Side-chain swaps in an antibody against a SnoaL-like domain-containing protein

The target is a SnoaL-like domain-containing protein: MEHHLDADMPAIHTICKDLAVRTACLVDQQNYEALVQLFTPDASLVRPGGEPLVGRAQILASYQSKPKERLTRHFVTNSVVYEADLHSARMTSYVLLWSAAADSPLEAFGRKADARQVAGQFDDYLVRTEEGWRIAQRSASFQMYRE

The starting antibody Fv, with heavy (HC) and light (LC) chains each numbered sequentially: VH: QVQLQESGPGLVAPSQSLSITCTVSGFSLFFFQINWVRQPPGKGLEWLGMIWKNGNANYNSALKSRLSISKDNSKSQVFLKMNSLHTDDTARYYCARERLLGLKYWGQGTTVTVSS VL: DIVLTQSPASLSASVGETVTITCRASGNVYKRLAWYQQKQGKSPQLLVYYTDRLADGVPSRFSGSGSGTQYSLKINSLQPDDFGSYYCQHLFSGYTFGGGTKLEIK

Computed backbone of the complex, before any changes:
Amino acid sequence: MEHHLDADMPAIHTICKDLAVRTACLVDQQNYEALVQLFTPDASLVRPGGEPLVGRAQILASYQSKPKERLTRHFVTNSVVYEADLHSARMTSYVLLWSAAADSPLEAFGRKADARQVAGQFDDYLVRTEEGWRIAQRSASFQMYRE
Amino acid sequence: QVQLQESGPGLVAPSQSLSITCTVSGFSLFFFQINWVRQPPGKGLEWLGMIWKNGNANYNSALKSRLSISKDNSKSQVFLKMNSLHTDDTARYYCARERLLGLKYWGQGTTVTVSS
Amino acid sequence: DIVLTQSPASLSASVGETVTITCRASGNVYKRLAWYQQKQGKSPQLLVYYTDRLADGVPSRFSGSGSGTQYSLKINSLQPDDFGSYYCQHLFSGYTFGGGTKLEIK
Repeated sequence: MEHHLDADMPAIHTICKDLAVRTACLVDQQNYEALVQLFTPDASLVRPGGEPLVGRAQILASYQSKPKERLTRHFVTNSVVYEADLHSARMTSYVLLWSAAADSPLEAFGRKADARQVAGQFDDYLVRTEEGWRIAQRSASFQMYRE
Repeated sequence: QVQLQESGPGLVAPSQSLSITCTVSGFSLFFFQINWVRQPPGKGLEWLGMIWKNGNANYNSALKSRLSISKDNSKSQVFLKMNSLHTDDTARYYCARERLLGLKYWGQGTTVTVSS
Repeated sequence: DIVLTQSPASLSASVGETVTITCRASGNVYKRLAWYQQKQGKSPQLLVYYTDRLADGVPSRFSGSGSGTQYSLKINSLQPDDFGSYYCQHLFSGYTFGGGTKLEIK
């Protein structure tokens, strides 16, 4: 009987990278109820410059407190799963952040974005649960910016 | 192959400072945090602190005023400094690397004796 | 810092018995709890991480469980090689260890 462990690693890497992209999409959609379901119930999150948040309720409340008038696009790239087994994984991702005021005029190429563009990073610890893979820890940080 | 090796002074006088170097191989300090742990003779393990991949450190609060952890990514080295030594600081000192929220990889440790 | 209290401090058992070691935390550690075995004169070896995940190469007779502030390590069908010291550690806020449990084989 062939061992499935080696055959499963590429799928685990793909699933973990998809989770990072899905969190970014849900944040940009301001669908924070769906966002917290991608985390474990006891997950911890550190947003850039913020205090640690623990549990889905604290994470949800933190995102719900963001101004609804601020639109964002989080481009997640360069995701690398650098440690994994069948049950857990560690991943880093780069994040490029564009933002704009929602009430800015919609012009031919869209709304004028904020002058500052930020490049950041997610550091993720992911675990397999009975319902699928979930983020158990995320540390988000800003690495550099341009204007 | 992941390896960690501690190098320390062996014998240090009270009130002096302790410096230990952890030299790592088989992985990059750019991706991994390193923990420091000590064990006095015949006693249990005591977590001293850690250095994150970004260079920030966290410390055991009981020892924080006397500890400093730093690193040099290019030399694959992590440094532990402890000031104002007491004889109670006599212990075997380990560095360890986390894997998936557990300290999977340990050095063999280095014994430091604090005695006049 | 969160304090971990292990019980018992020492334990004697026979080969083939099942033993349980407990670790109580002074605050919630949210399943970020690891267990280690240490043989005399050796570095610690990771047995369990994230409460109940076995480290590579650890026999399935070892199992971890718990949540909140209460955690345990169970060793089924104790083998002669299982004697030594056992430590819990949380990896939530600070990474403090429990006081240890010395397991002696009768």

All structures and binding effects here come from computed predictions, not measurements.

How do HC L100M, HC L101V and LC R53P alter the interaction with the target?

Prediction: It is greatly diminished, and the starting design remains the parent sequence. HC Leu100 nestles among target residues including Glu83, Ala89 and Tyr125, HC Leu101 touches that same tyrosine, and LC Arg53 reaches target His87 and Arg128. The variant cannot be placed reliably, so its contacts offer no explanation.

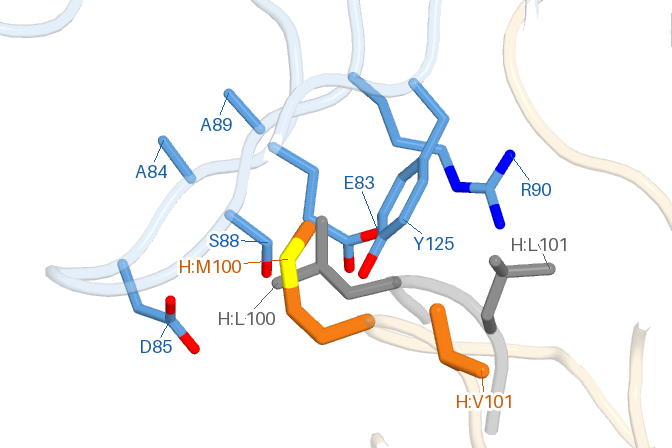
HC L100M and L101V near target Glu83, Ala89 and Tyr125, with old side chains gray, new ones orange and target residues blue. These views use one predicted model apiece and draw its polar contacts as dashes; the description keeps to bonds found in a majority of the models.

Do HC F32L, HC R97H and LC Y30I make this a weaker binder?

Prediction: Not weaker, just about equivalent, so the parent sequence stays. HC Leu32 loses the phenylalanine's contacts with target Tyr82 and Glu83, and HC His97 gives up a salt bridge to that glutamate. LC Ile30 still meets target Val54. New hydrogen bonds elsewhere may offset the losses.

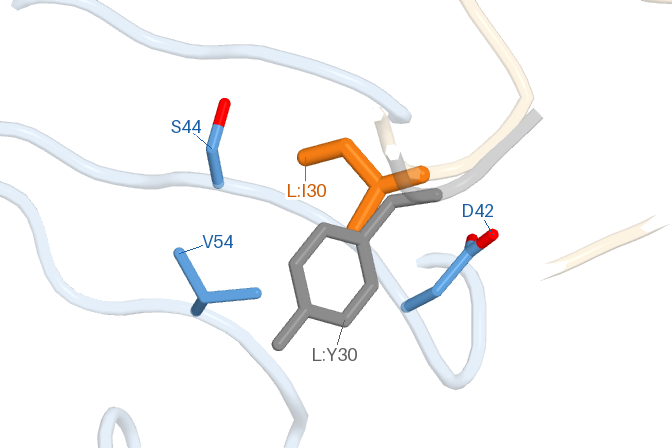
LC Y30I near target Asp42, Ser44 and Val54.

Would I regret ordering HC R99Y with LC R53E, binding-wise?

Prediction: Probably; modelled binding gets far worse, and neither swap is kept. No dependable complex emerges. Removing HC Arg99's salt bridge to target Glu83 and adding negative charge near an acidic surface are both plausible causes.

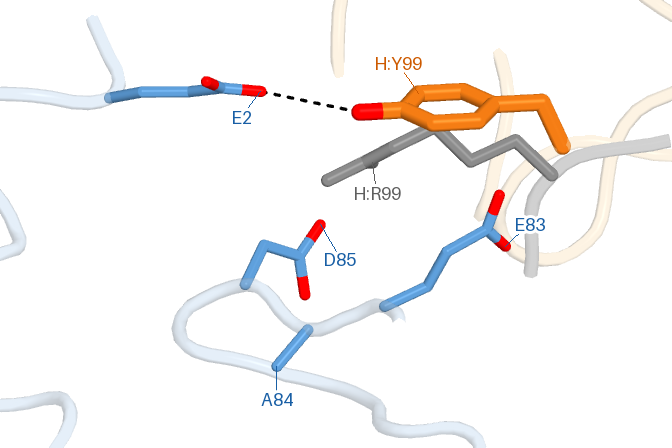
HC R99Y near target Glu83, Ala84 and Asp85.

What do HC F32Y, HC L100I and LC Y49I do to the interaction?

Prediction: It is greatly diminished, and the parent sequence stands. HC Tyr32 gains a hydrogen bond to the backbone of target Tyr82, but LC Ile49 loses one to target Asp85. HC Ile100 touches only target Glu83 and Tyr125, suggesting that branching near the backbone fits less well than leucine's shape.

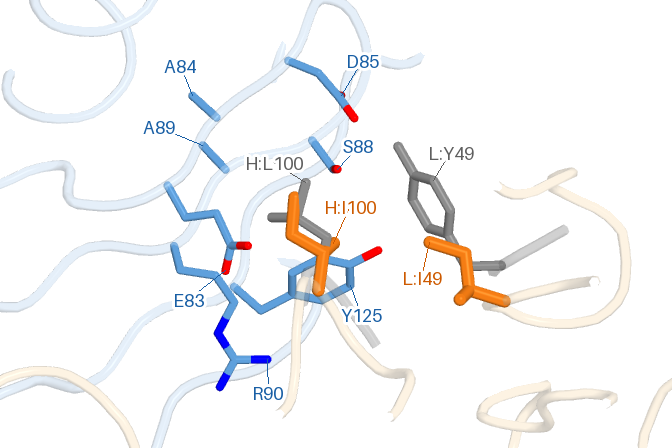
HC L100I and LC Y49I near target Glu83, Asp85 and Tyr125.

Might HC L101M with LC R53H weaken the binder?

Prediction: It is expected to be stronger, in fact, and both swaps enter the parent sequence. HC Met101 still lies against target Tyr125. LC His53 stays on target His87 but drops arginine's hydrogen bond to the target Arg128 backbone. Flexible methionine or a ring beside histidine may fit better, though the contacts show no clear gain.

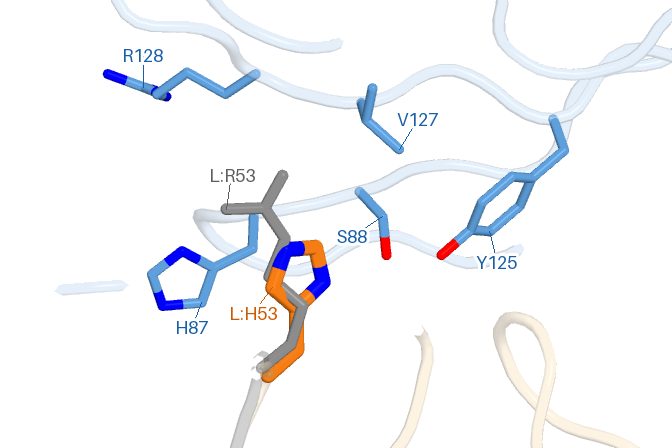
LC R53H near target His87 and Arg128.

Are HC Q33N, HC K53N and LC Y30L swaps I'd regret ordering?

Prediction: No, they improve computed binding and are all carried forward. HC Asn53 replaces lysine's salt bridge to target Asp123 with a hydrogen bond, and LC Leu30 offers target Val54 a compact, nonpolar partner. HC position 33 has no lasting contact before or after. The HC Leu100 backbone also gains a hydrogen bond to target Arg90, but no single swap can take the credit.

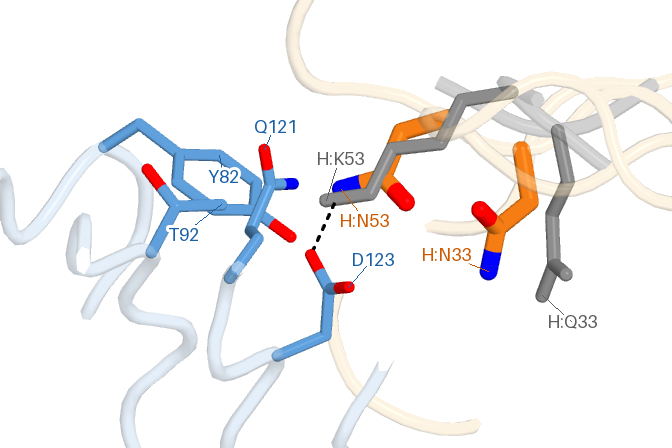
HC K53N and Q33N with target Tyr82, Gln121 and Asp123.

How does the interaction respond to HC F31M with HC N53H?

Prediction: It is essentially unaltered, and neither swap is adopted. HC Met31 still touches target Tyr82 but no longer Val80, while HC His53 preserves the hydrogen bond to target Asp123. Each seems to do much of its predecessor's job.

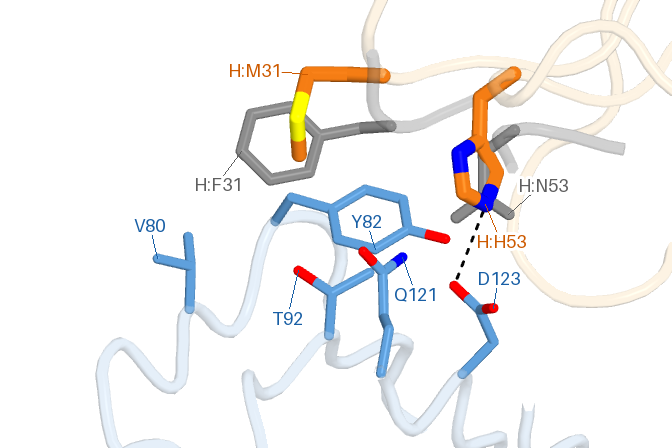
HC F31M and N53H near target Val80, Tyr82 and Asp123.

Could you tell me whether HC N53S with HC L100M gives a weaker binder?

Prediction: Yes, a much weaker one in the model, so the parent sequence stays. The short HC Ser53 only grazes target Asp123, losing the hydrogen bond. HC Met100 occupies leucine's site but loses contact with target Asp85 and the backbone hydrogen bond to target Arg90. Either swap could be responsible.

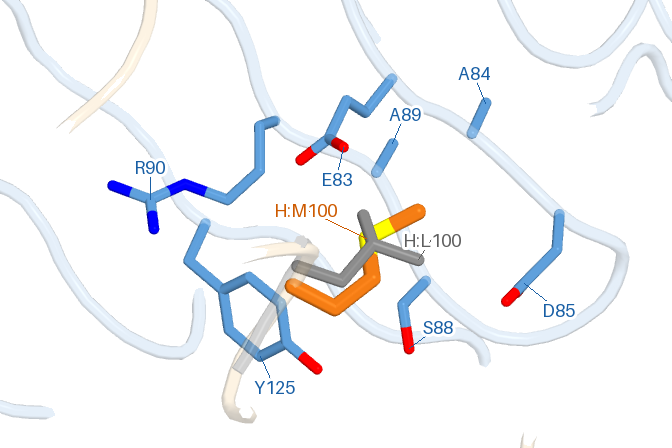
HC L100M near target Glu83, Asp85, Arg90 and Tyr125.

Is HC R97V with LC Y49L something I'd regret ordering?

Prediction: Probably; predicted binding gets worse, and the pair is dropped. HC Val97 cannot form the salt bridge to target Glu83, and LC Leu49 has no hydroxyl for target Asp85. An earlier step tolerates losing that bridge, which hints that LC Tyr49 matters more.

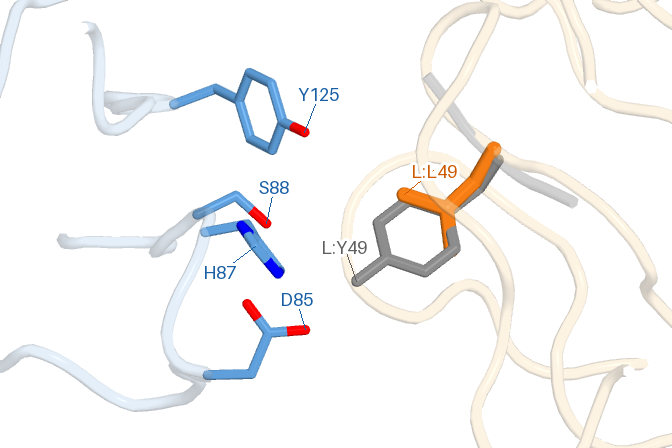
LC Y49L near target Asp85 and Tyr125.

How does HC F31W alter the interaction?

Prediction: It leaves it about the same, and HC Phe31 stays. Both rings rest on target Val80 and Tyr82, so the extra bulk apparently adds little.

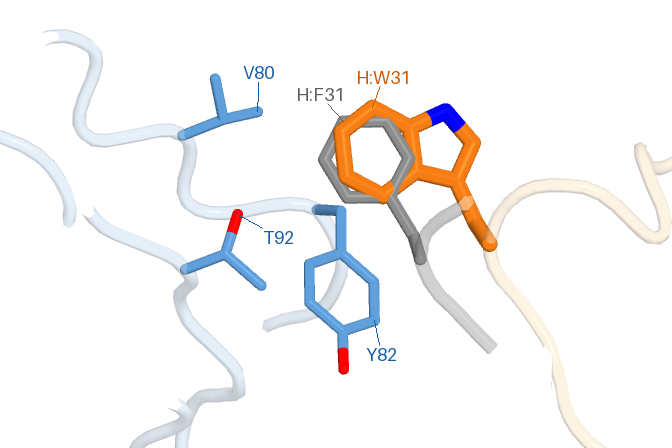
HC F31W near target Val80, Tyr82 and Thr92.

Does LC H53Y make this a weaker binder?

Prediction: Not weaker; it is modelled as stronger, and LC Tyr53 joins the parent sequence. Both side chains lie against target His87, and no other contact changes. This lone swap accounts for the gain, perhaps because the larger ring covers the target histidine better.

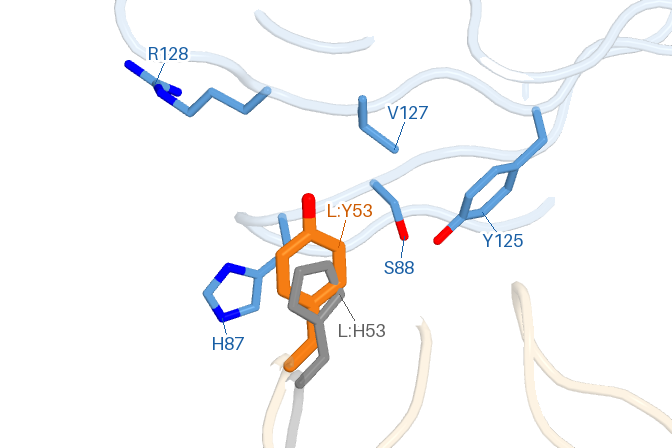
LC H53Y near target His87, Ser88 and Val127.

Binding-wise, would I regret LC R32M with LC Y50A?

Prediction: Probably; computed binding falls sharply, and neither is kept. LC Met32 still touches target Gln137 but lacks arginine's hydrogen bonds to target Ser44 and the Ala136 backbone. LC Ala50 hardly reaches target Tyr125, whereas tyrosine covers both it and target Val127. Polar and nonpolar losses may both contribute.

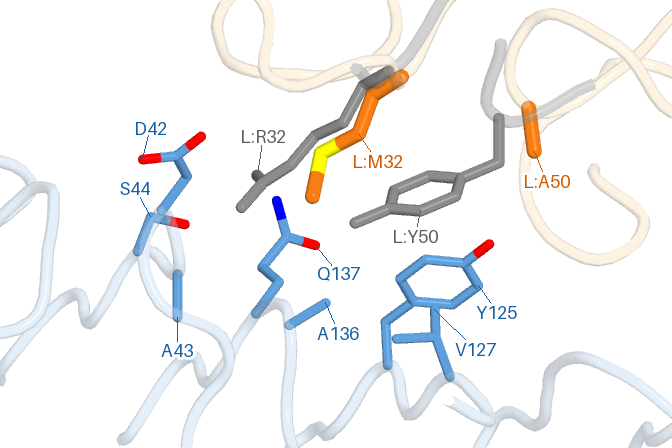
LC R32M and Y50A near target Ser44, Tyr125, Val127 and Gln137.

What happens to the interaction with LC K31Q, LC Y50T and LC Y53K?

Prediction: It is greatly diminished, leaving the parent sequence in place. LC Gln31 loses a glancing contact with target Asp42. LC Thr50 hydrogen-bonds to target Tyr125 instead of covering it and target Val127, while LC Lys53 still meets target His87. Losing the aromatic surfaces is a likely cost.

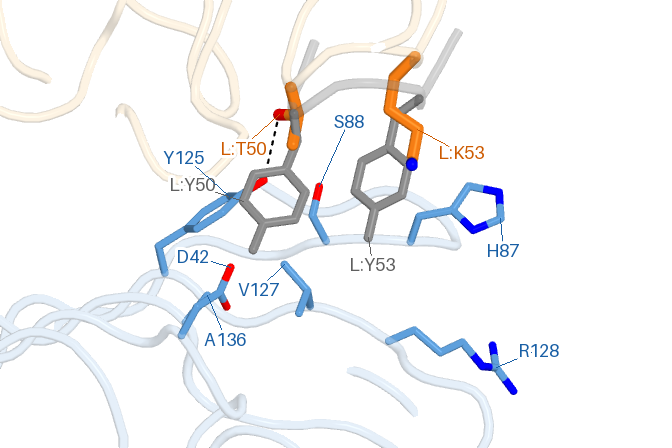
LC Y53K and Y50T near target His87, Tyr125 and Val127.

Is the binder weaker with LC R32K and LC Y53H?

Prediction: Yes, it is expected to be weaker, so both are set aside. LC Lys32 hydrogen-bonds to target Ser44 and Gln137 but misses the target Ala136 backbone. LC His53 still touches target His87, yet it undoes an earlier gain, so lysine's own effect is uncertain.

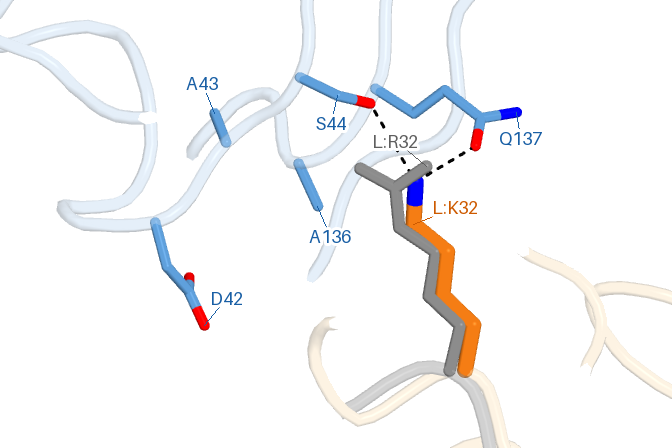
LC R32K near target Ser44, Ala136 and Gln137.

Would I be sorry to order HC N58A, LC L30Y and LC Y53R?

Prediction: Probably; modelled binding gets worse, and the parent sequence stays. HC position 58 makes no persistent contact either way. LC Tyr30 touches target Asp42 as well as Val54, and LC Arg53 adds a hydrogen bond to the target His87 backbone. However, HC Leu100 loses target Tyr125, and LC Arg32 loses target Ser44 and Gln137. These losses and the missing ring at LC position 53 may outweigh the additions.

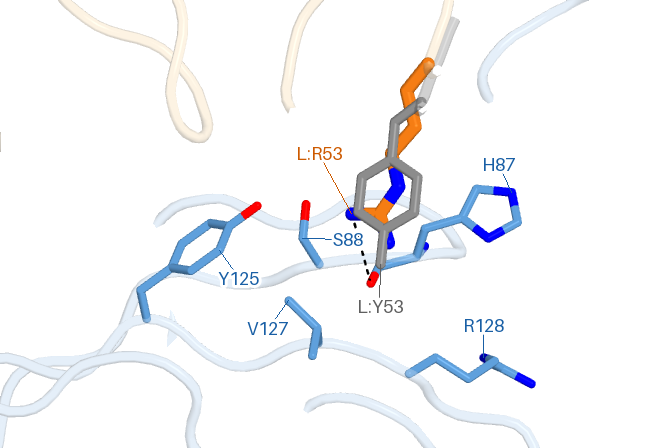
LC Y53R near target His87, Ser88 and Arg128.

The best design carries HC Q33N, K53N and L101M with LC Y30L and R53Y, and is predicted to bind far better than the start, with a confidently modelled interface: VH: QVQLQESGPGLVAPSQSLSITCTVSGFSLFFFNINWVRQPPGKGLEWLGMIWNNGNANYNSALKSRLSISKDNSKSQVFLKMNSLHTDDTARYYCARERLMGLKYWGQGTTVTVSS VL: DIVLTQSPASLSASVGETVTITCRASGNVLKRLAWYQQKQGKSPQLLVYYTDYLADGVPSRFSGSGSGTQYSLKINSLQPDDFGSYYCQHLFSGYTFGGGTKLEIK

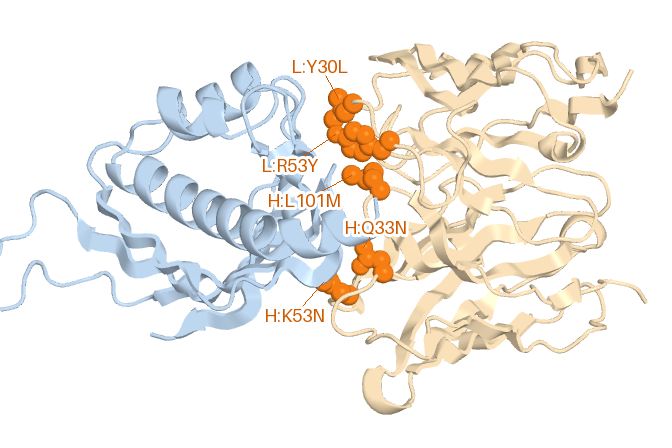
The whole final complex, with the target pale blue, the binder pale orange and side chains that differ from the start as orange spheres.

The predictions favor a binder centered on HC Leu100, whose side chain fits against target Ala84, Ala89 and Tyr125 while its backbone hydrogen-bonds to target Glu83 and Arg90. Complementary charges surround it: HC Arg97, Glu98 and Arg99 pair with target Glu83, Arg90 and Asp85, respectively. LC Tyr49 supplies a hydrogen bond to target Asp85, and LC Arg32 does so to target Ser44 and Ala136.

They also favor aromatic rings, with LC Tyr53 on target His87, LC Tyr50 on target Tyr125 and Val127, and HC Phe31 or Trp31 on target Val80 and Tyr82. Nonpolar HC Met101 and LC Leu30 accompany gains, as does neutral HC Asn53, although its bond to target Asp123 is not a steady feature of the final model.

Designs fare worse in the predictions when they replace HC Leu100, even with methionine or isoleucine, shrink the tyrosines at LC positions 49, 50 or 53, or remove HC Arg99 or LC Arg32. Most of these cautions come from grouped swaps; the preference for tyrosine over histidine at LC position 53 is the one gain shown in isolation.